# Fitting a minibinder to the ribonuclease VapC

The binder covered a patch of Actinomycetes VapC where two helical stretches lie alongside a loop and a short strand. Leucine, methionine and tryptophan side chains make this surface partly greasy, while charged residues and exposed backbone offer polar footholds. Every structure and binding effect described here was computed, not measured.

Target sequence: MIYLDSSALLKLLHTEQDSDALENWLPLDVDWLSSELAWTEVLRATRRIDEDWLPEAMNLLRMLDLIPVTRPVLERAALIAAPVLRSPDAIHLATAELVRHGLTAFVSYDDRLDSAARAAGHPTFRPRDPSG

Starting minibinder, 91 residues: KRPFLERLVEIFLRNMSRYADNEKVRKLMEELDRDMDKVRKKYKEKIEESDDEDVKREAAEEMVEVFKKLRKKYRDIIRGQGPGDFFRRFR

In silico complex, binder last:
């Protein structure tokens, strides 16, 4: 399984630095996971960038297995030892902990979340353009 | 940037082509083309009659379900073609 936070999902959806590297790396022999929080984050960001892309954002989100934001997830997120993380990032990290044993990559382009996930022992990976 | 569903076909074909020597993978690539054409044909008349955004959304949702089904089949094929099969050929 691979976990993609909202920063990675937006990079797949819109043209940004490293978008081609991420798209070329994206494995199909594993499930793509995120939090259900990503639904709100990606759609709100897409409305700000280009509202005409909302259908394509929904198509991307439908390709994912979205893990519900349950009370146990919220309680775990509150106790994460990296207090500099904002609540959305803490929820992503707590969600990824539910699937830690099957996770082959944790993909985020948010530096604080990437660092916190690495410190927690997740297999962090951030595809980069070769000449970028 | 091109729409995500258009790029997703390319992503699938690129990943599957890594195993193009595998007959099951080649048949899966043909299944992708066939199932996508079925969805396009199923919704073509409804779109021509109404040009309804809800109908277009339903077509996209069915295409996503085709991709999810094919991903599962692809994973099952690849797990049967692991490094162990490679080493057996050289014994």
């Amino acid at each position: 399984m691979i976990y993609l936070d909202s920063s990675a999902l937006l990079k797949l959806l819109h043209t940004e630095q490293d978008s081609d590297a991420l798209e070329n790396w994206l494995p199909l022999d594993v499930d793509w996971l995120s939090s259900e929080l990503a639904w709100t984050e990606v759609l709100r960001a897409t409305r700000r960038i280009d509202e005409d892309w909302l259908p394509e954002a929904m198509n991307l989100l439908r390709m994912l297995d979205l893990i519900p934001v349950t009370r146990p997830v919220l309680e775990r997120a509150a106790l994460i030892a990296a207090p500099v993380l904002r609540s959305p990032d803490a929820i992503h990290l707590a969600t990824a902990e539910l699937v830690r044993h099957g996770l082959t990559a944790f993909v985020s382009y948010d530096d604080r979340l990437d660092s916190a996930a690495r410190a927690a022992g997740h297999p962090t990976f951030r595809p980069r353009d070769p000449s970028g | 940037k091109r729409p995500f569903l258009e790029r997703l076909v390319e992503i699938f074909l690129r990943n599957m082509s890594r195993y193009a020597d595998n007959e099951k993978v080649r048949k899966l690539m043909e299944e992708l083309d066939r199932d996508m054409d079925k969805v396009r044909k199923k919704y073509k008349e409804k779109i021509e009659e109404s040009d309804d955004e809800d109908v277009k959304r339903e077509a996209a949702e069915e295409m996503v379900e085709v991709f999810k089904k094919l991903r599962k089949k692809y994973r099952d094929i690849i797990r049967g073609q692991g490094p162990g099969d490679f080493f057996r050929r050289f014994r």

The binder met this patch mainly through its first and third helices. Each variant was built on the best design so far, the incumbent, and compared with it. Swaps always refer to the binder.

## 1. Leu5Phe + Arg71Lys

Leu5, in the first helix, lay against target Asn59 and hydrogen-bonded through its backbone to Glu56. Arg71, in the third, touched target Leu28 and bonded to the Met63 backbone. The pair was predicted to be advantageous and became the incumbent.

Phe5 kept only the Asn59 contact. Lys71 rested on target Leu28 and Trp32 and bonded to the Val30 backbone. Lysine may fit well here, laying its carbon chain on greasy residues while its tip reaches a carbonyl, though the swaps were not separated.

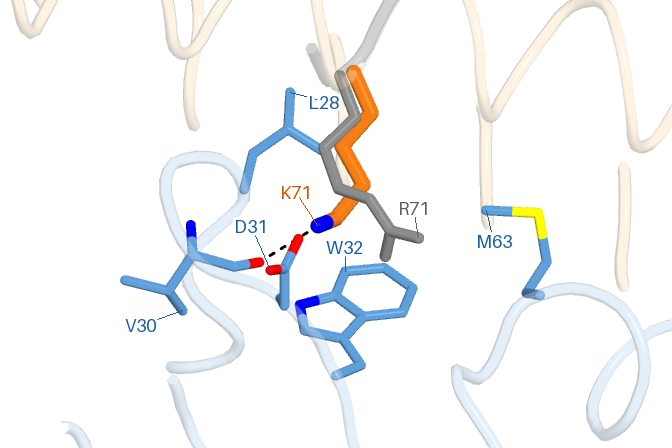
Arg71Lys beside target Leu28, Val30, Trp32 and Met63, with the old side chain gray, the new one orange and target residues blue. Each close-up shows one of several predicted models, with close polar atoms joined by dashes; the discussion ignores those that don't recur across predictions.

## 2. Phe4Val + Val64Ile

Phe4 covered target Asn59, Leu60 and Met63, with a backbone bond to Glu56, and Val64 touched target Arg62 and Met63. This variant came out behind in the prediction.

Val4 touched target Leu13, Glu56 and Leu60 but no longer reached Asn59 or Met63, while Ile64 added Asn59. Valine probably covers this hydrophobic spot less fully than an aromatic ring.

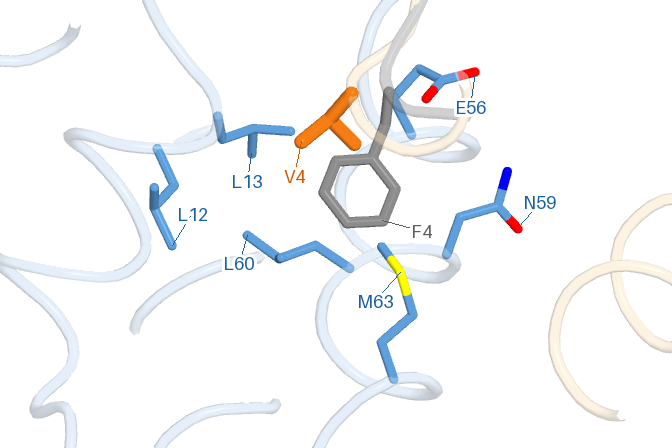
Phe4Val among target Leu13, Glu56, Asn59, Leu60 and Met63.

## 3. Ile11Lys + Val64Ile

Ile11 leaned on target Leu26, and Val64 on target Arg62 and Met63. With both replaced, the binder was predicted to bind more weakly.

Lys11 touched target Leu28 and bonded to the backbones of Glu23, Asn24 and Leu26. Ile64 traded target Met63 for Asn59. The new bonds may not have repaid the cost of pulling a charge out of water.

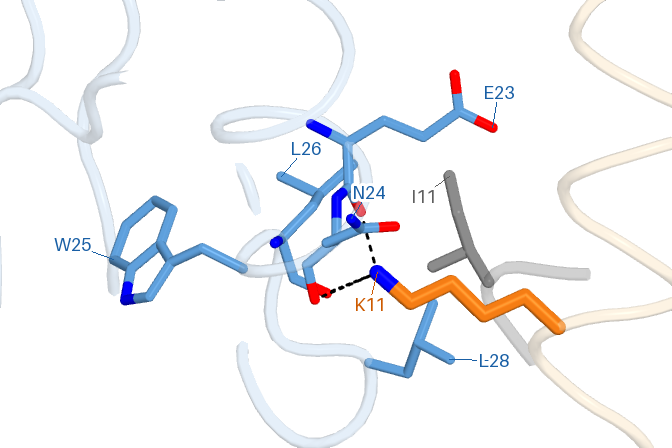
Ile11Lys near target Glu23, Asn24, Leu26 and Leu28.

## 4. Arg7Met + Glu61Asp

Arg7 formed a salt bridge with target Glu23 and bonded to the Leu12 and Leu13 backbones. Glu61 touched target Arg62. The swaps were predicted to be tolerated, with no real gain, so the incumbent stayed.

Met7 settled against target Leu12 and Glu23. Asp61 paired with target Arg62, and binder Arg2 took over the bridge to Glu23, which may have offset the loss of Arg7.

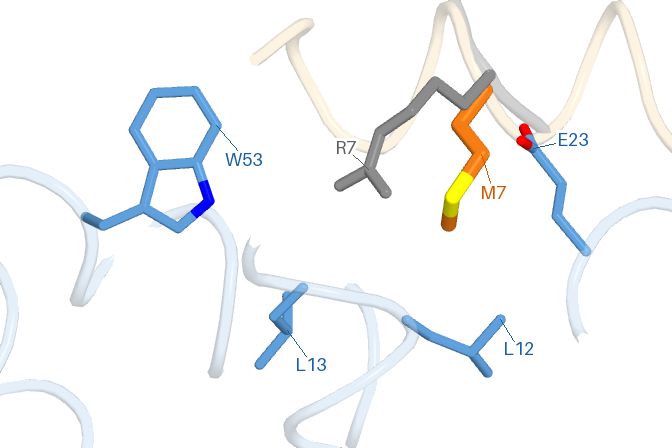
Arg7Met beside target Leu12, Leu13 and Glu23.

## 5. Pro3Tyr + Lys68Trp

Pro3 only grazed target Trp53 and Glu56. Lys68 lay on target Met63 and bonded to the Arg62 backbone. The prediction put this variant far behind.

Tyr3 touched target Glu56 and Trp68 kept the lysine's contacts, but binder Phe4 lost target Asn59 and Met63. The bulky rings may have disturbed nearby packing, although the contacts hardly explain so large a drop.

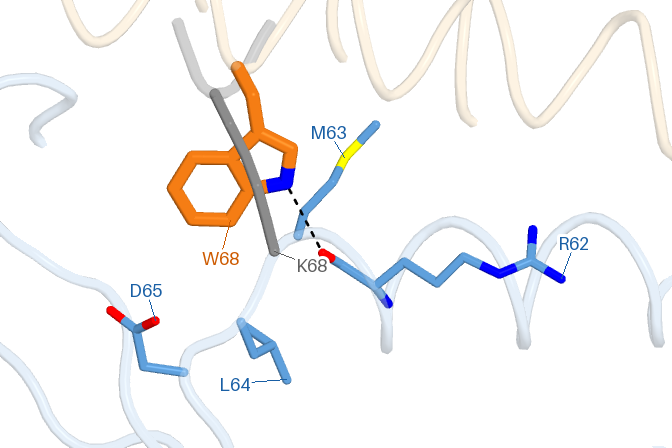
Lys68Trp next to target Arg62, Met63, Leu64 and Asp65.

## 6. Lys1Arg + Asn15Arg

Lys1 touched target His14, Thr15 and Trp53 and bonded to the His14 backbone. Asn15 sat on target Leu28 and bonded to the backbones of Leu26 and Leu28. The two arginines were predicted to be damaging.

Arg1 gained salt bridges to target Asp20 and Glu23. Arg15 bonded to the target backbone at Glu23, Asn24 and Leu26 but lost the bond to Leu28, and binder Ile11, Arg14 and Met16 each lost packing. A short amide probably lets the helix sit closer to this loop.

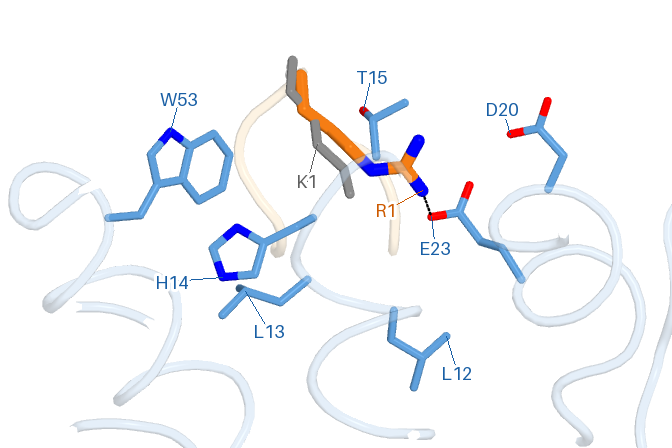
Lys1Arg near target His14, Thr15, Asp20, Glu23 and Trp53.

## 7. Leu8Tyr + Asn15Gln + Lys68Arg + Arg75Glu

Leu8 nestled against target Trp32 and Met63. Asn15 held the target backbone at Leu26 and Leu28, Lys68 held it at Arg62, and Arg75 touched target Asp29 and paired with Asp31. Predicted binding was far weaker.

No reliable docking emerged. Tyrosine might crowd the leucine's niche, and glutamate would face the target's aspartates, but neither can be singled out.

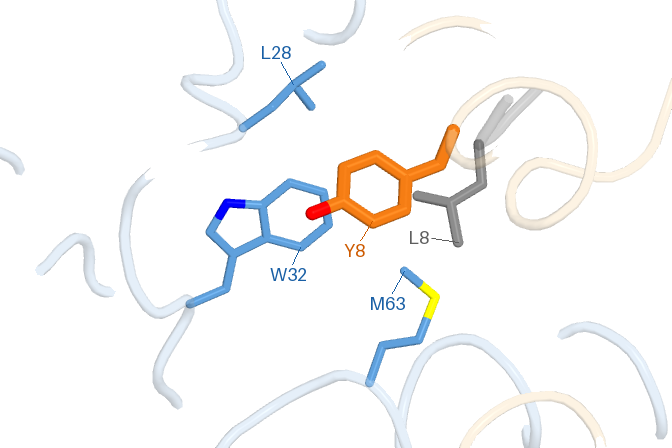
Leu8Tyr with target Leu28, Trp32 and Met63.

## 8. Arg14Trp + Lys71Phe

Arg14 bonded to target Asn24 and the Glu23 backbone, while Lys71 lay on target Leu28 and Trp32 and bonded to the Val30 backbone. These swaps were predicted to be severely damaging.

The binder could not be placed with confidence. Both swaps replaced a flexible hydrogen-bond donor with a rigid ring, plausibly a poor match for exposed carbonyls.

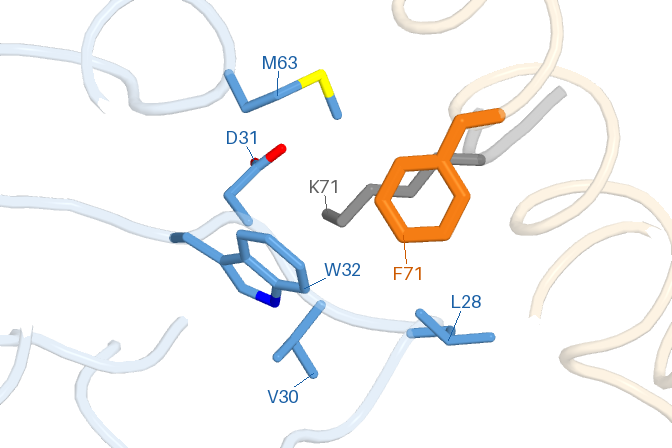
Lys71Phe beside target Leu28, Val30 and Trp32.

## 9. Pro3Ala + Ile11Glu + Phe67Tyr + Lys71His

Pro3 brushed target Trp53 and Glu56, Ile11 touched target Leu26, and Phe67 rested on target Met63. Lys71 reached across target Leu28 and Trp32 to Val30. The variant fell far behind in the prediction.

Its position on the target was uncertain. Glu11 may be repelled by target Glu23, and histidine may lack the lysine's reach.

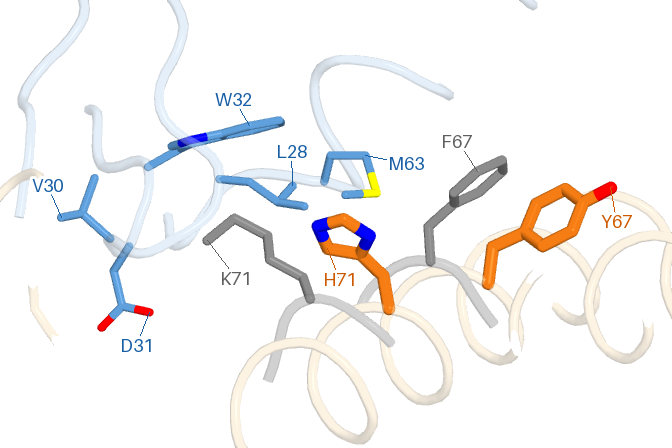
Lys71His and Phe67Tyr near target Leu28, Val30, Trp32 and Met63, with the variant laid onto the earlier design's pose.

## 10. Phe5Ile + Lys71Leu

Phe5 touched target Asn59, and Lys71 combined packing on target Leu28 and Trp32 with its bond to Val30. This design was predicted to bind much more weakly.

Ile5 kept target Asn59 and restored the backbone bond to Glu56. Leu71, however, merely skimmed target Met63, which binder Phe4 and Phe67 both lost. Hydrophobicity alone seems insufficient at position 71, where length and a donor tip probably matter.

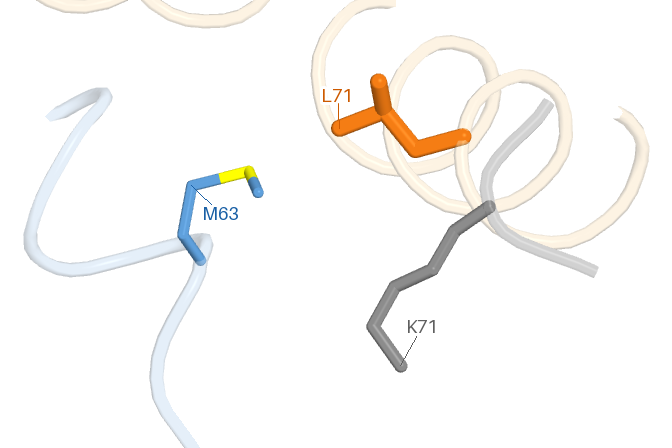
Lys71Leu near target Met63, with the old binder laid onto the new pose.

## 11. Ile11His + Lys71Glu

Ile11 sat against target Leu26, and Lys71 spanned target Leu28, Trp32 and the Val30 backbone. The prediction left this pair far behind the incumbent.

No dependable binding mode appeared. Glutamate cannot donate to a carbonyl and would add negative charge near target Asp31, while histidine may be too polar for the isoleucine's place.

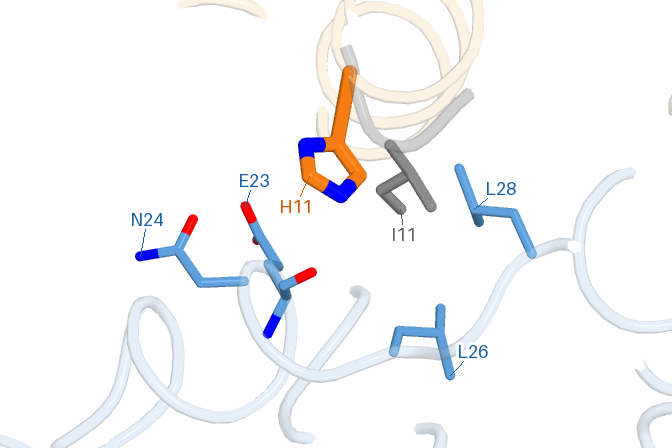
Ile11His beside target Glu23, Asn24, Leu26 and Leu28.

## 12. Lys1Ser + Phe5Leu + Arg75Gln + Arg91Asn

Lys1 touched target His14, Thr15 and Trp53, and Phe5 touched target Asn59. Arg75 lay on target Asp29 and paired with Asp31, while Arg91 had no lasting contact. The variant was predicted to bind more tightly and took over as incumbent.

Ser1 nearly let go of the target, and Asn91 stayed clear. The restored Leu5 regained its backbone bond to target Glu56. Gln75 kept target Asp29 and bonded to Asp31 and the Val30 backbone. An amide, able to both donate and accept hydrogen bonds, may suit this loop, but the credit cannot be divided.

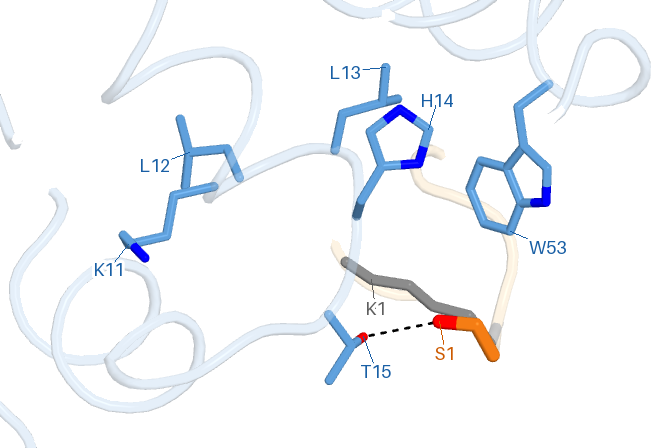
Lys1Ser near target His14, Thr15 and Trp53.

## 13. Ile11Lys + Lys68Arg

Ile11 now touched target Glu23 and Leu26, and Lys68 still lay on target Met63, bonded to the Arg62 backbone. Together the swaps were predicted to be very damaging.

Lys11 bonded to the target backbone at Asn24 and Leu26. Arg68 added bonds to the Met63 and Leu64 backbones and a salt bridge with target Asp65. Meanwhile binder Phe4 and Leu5 lost target Asn59, and Arg7 lost Leu13. The added polar contacts may have come at the expense of the first helix's fit.

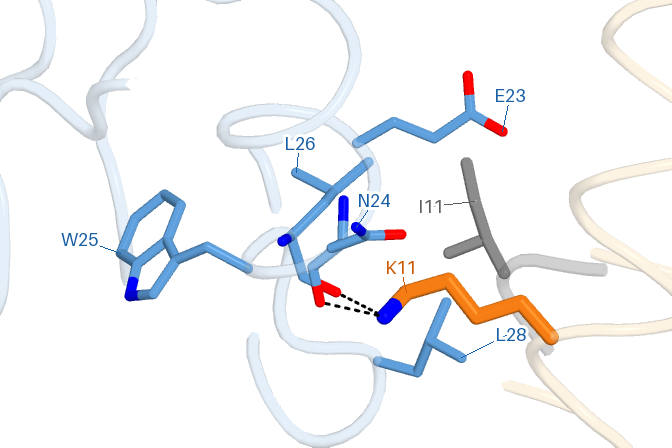
Ile11Lys alongside target Glu23, Asn24, Leu26 and Leu28.

## 14. Leu70Ser + Ile78Lys

Leu70 made no persistent target contact, and Ile78 touched target Asp29. Weaker binding was predicted.

Lys78 gained a salt bridge to target Asp29 and Ser70 stayed off the interface, while binder Phe4 and Leu5 slipped off target Asn59. Serine, a poorer helix former than leucine, may have loosened the binder, and an exposed ion pair often adds little.

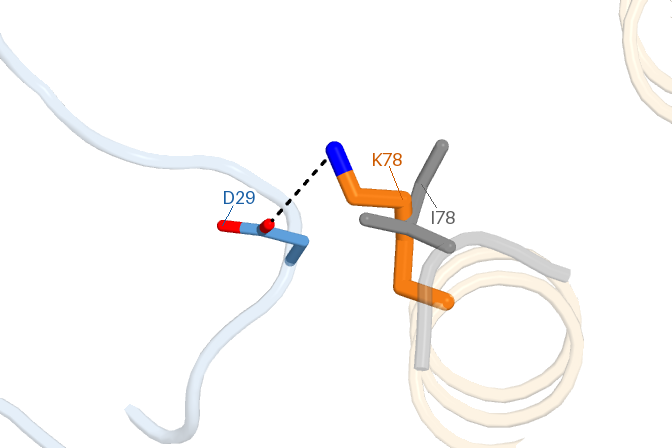
Ile78Lys next to target Asp29.

## 15. Asp52Ser + Val64Ile

Asp52 sat in a loop without steady target contact, and Val64 touched target Asn59, Arg62 and Met63. The variant came out about level in the prediction and was not kept.

Ser52 remained out of contact, and Ile64 lost only target Met63. Isoleucine thus seems acceptable here, which points toward Phe4Val and Ile11Lys as the liabilities in variants 2 and 3.

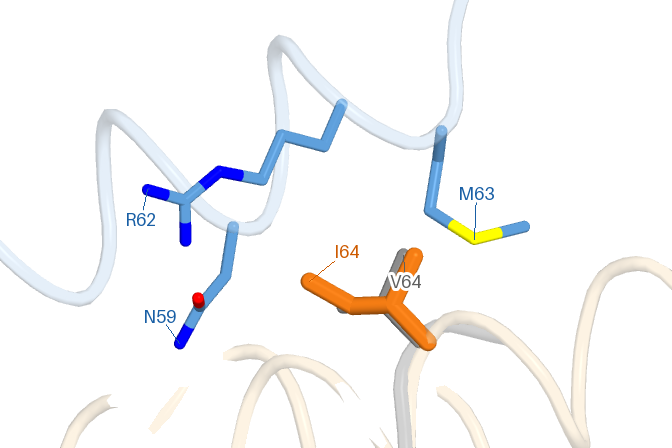
Val64Ile beside target Asn59, Arg62 and Met63.

## 16. Pro3Gly + Leu8Pro + Glu61Gln + Lys68Asn

Pro3 touched target Glu56, and Leu8 lay against target Trp32 and Met63. Glu61 paired with target Arg62, whose backbone Lys68 held. This set was predicted to be highly damaging.

No trustworthy complex was obtained. Proline could break the first helix at a hydrophobic contact, while Gln61 lacks the charge for a salt bridge and Asn68 has less reach.

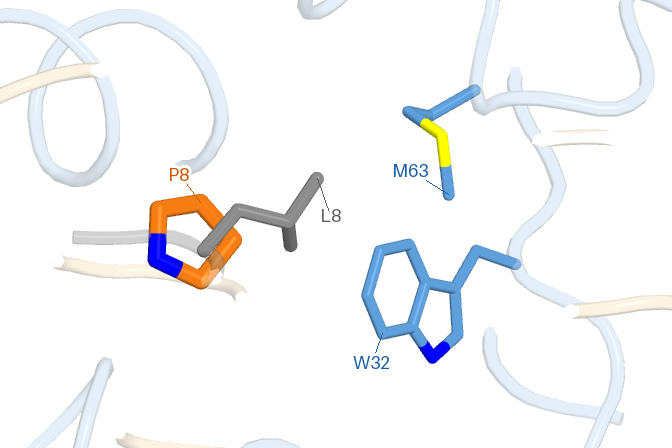
Leu8Pro near target Trp32 and Met63, with the variant laid onto the earlier design's pose.

## 17. Pro3Ile + Phe4Tyr + Phe12Ala + Asn15Val

Pro3 touched target Glu56, Phe4 covered target Glu56, Asn59 and Leu60, and Phe12 spanned target Leu28 and Met63. Asn15 bonded to the target's Leu26 and Leu28 backbones. The variant was predicted to bind far more weakly.

The binder adopted a different pose, with none of the new residues in steady contact. Losing the Phe12 ring and the Asn15 amide probably helped unseat the first helix.

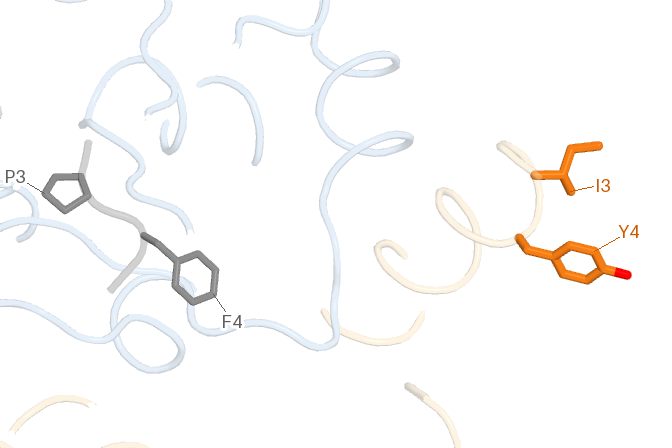
Phe4Tyr and Pro3Ile, with the old binder laid onto the new pose and no target residue close enough to draw.

## What VapC wants from a binder

Variant 12 was the best overall, far ahead of the start in the prediction and with a confidently modelled interface. It carried Lys1Ser + Arg71Lys + Arg75Gln + Arg91Asn.

Final sequence: SRPFLERLVEIFLRNMSRYADNEKVRKLMEELDRDMDKVRKKYKEKIEESDDEDVKREAAEEMVEVFKKLKKKYQDIIRGQGPGDFFRRFN

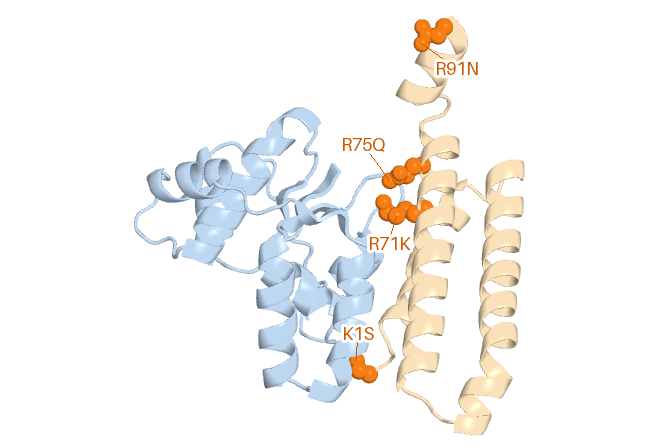
The final complex, with the target pale blue, the binder pale orange and side chains that differ from the start as orange spheres.

The predictions favor a hydrophobic center: binder Phe4, Leu8, Ile11, Phe12 and Phe67 covering target Leu26, Leu28, Trp32, Leu60 and Met63. Around it, they favor side chains sized to bond with exposed target backbone: Asn15 at Leu26 and Leu28, Lys68 at Arg62, and Lys71 and Gln75 at Val30. Position 7 appeared to accept arginine or methionine, 61 either acid, and 64 valine or isoleucine.

Since swaps always came in groups, the warnings are inferences. The predictions argue against shrinking Phe4 or Phe12, putting charged or polar residues at 11, replacing Leu8, Asn15 or Lys68, and using short, aromatic or acidic residues at 71. Extra salt bridges repeatedly failed to improve predicted binding when nearby packing was lost.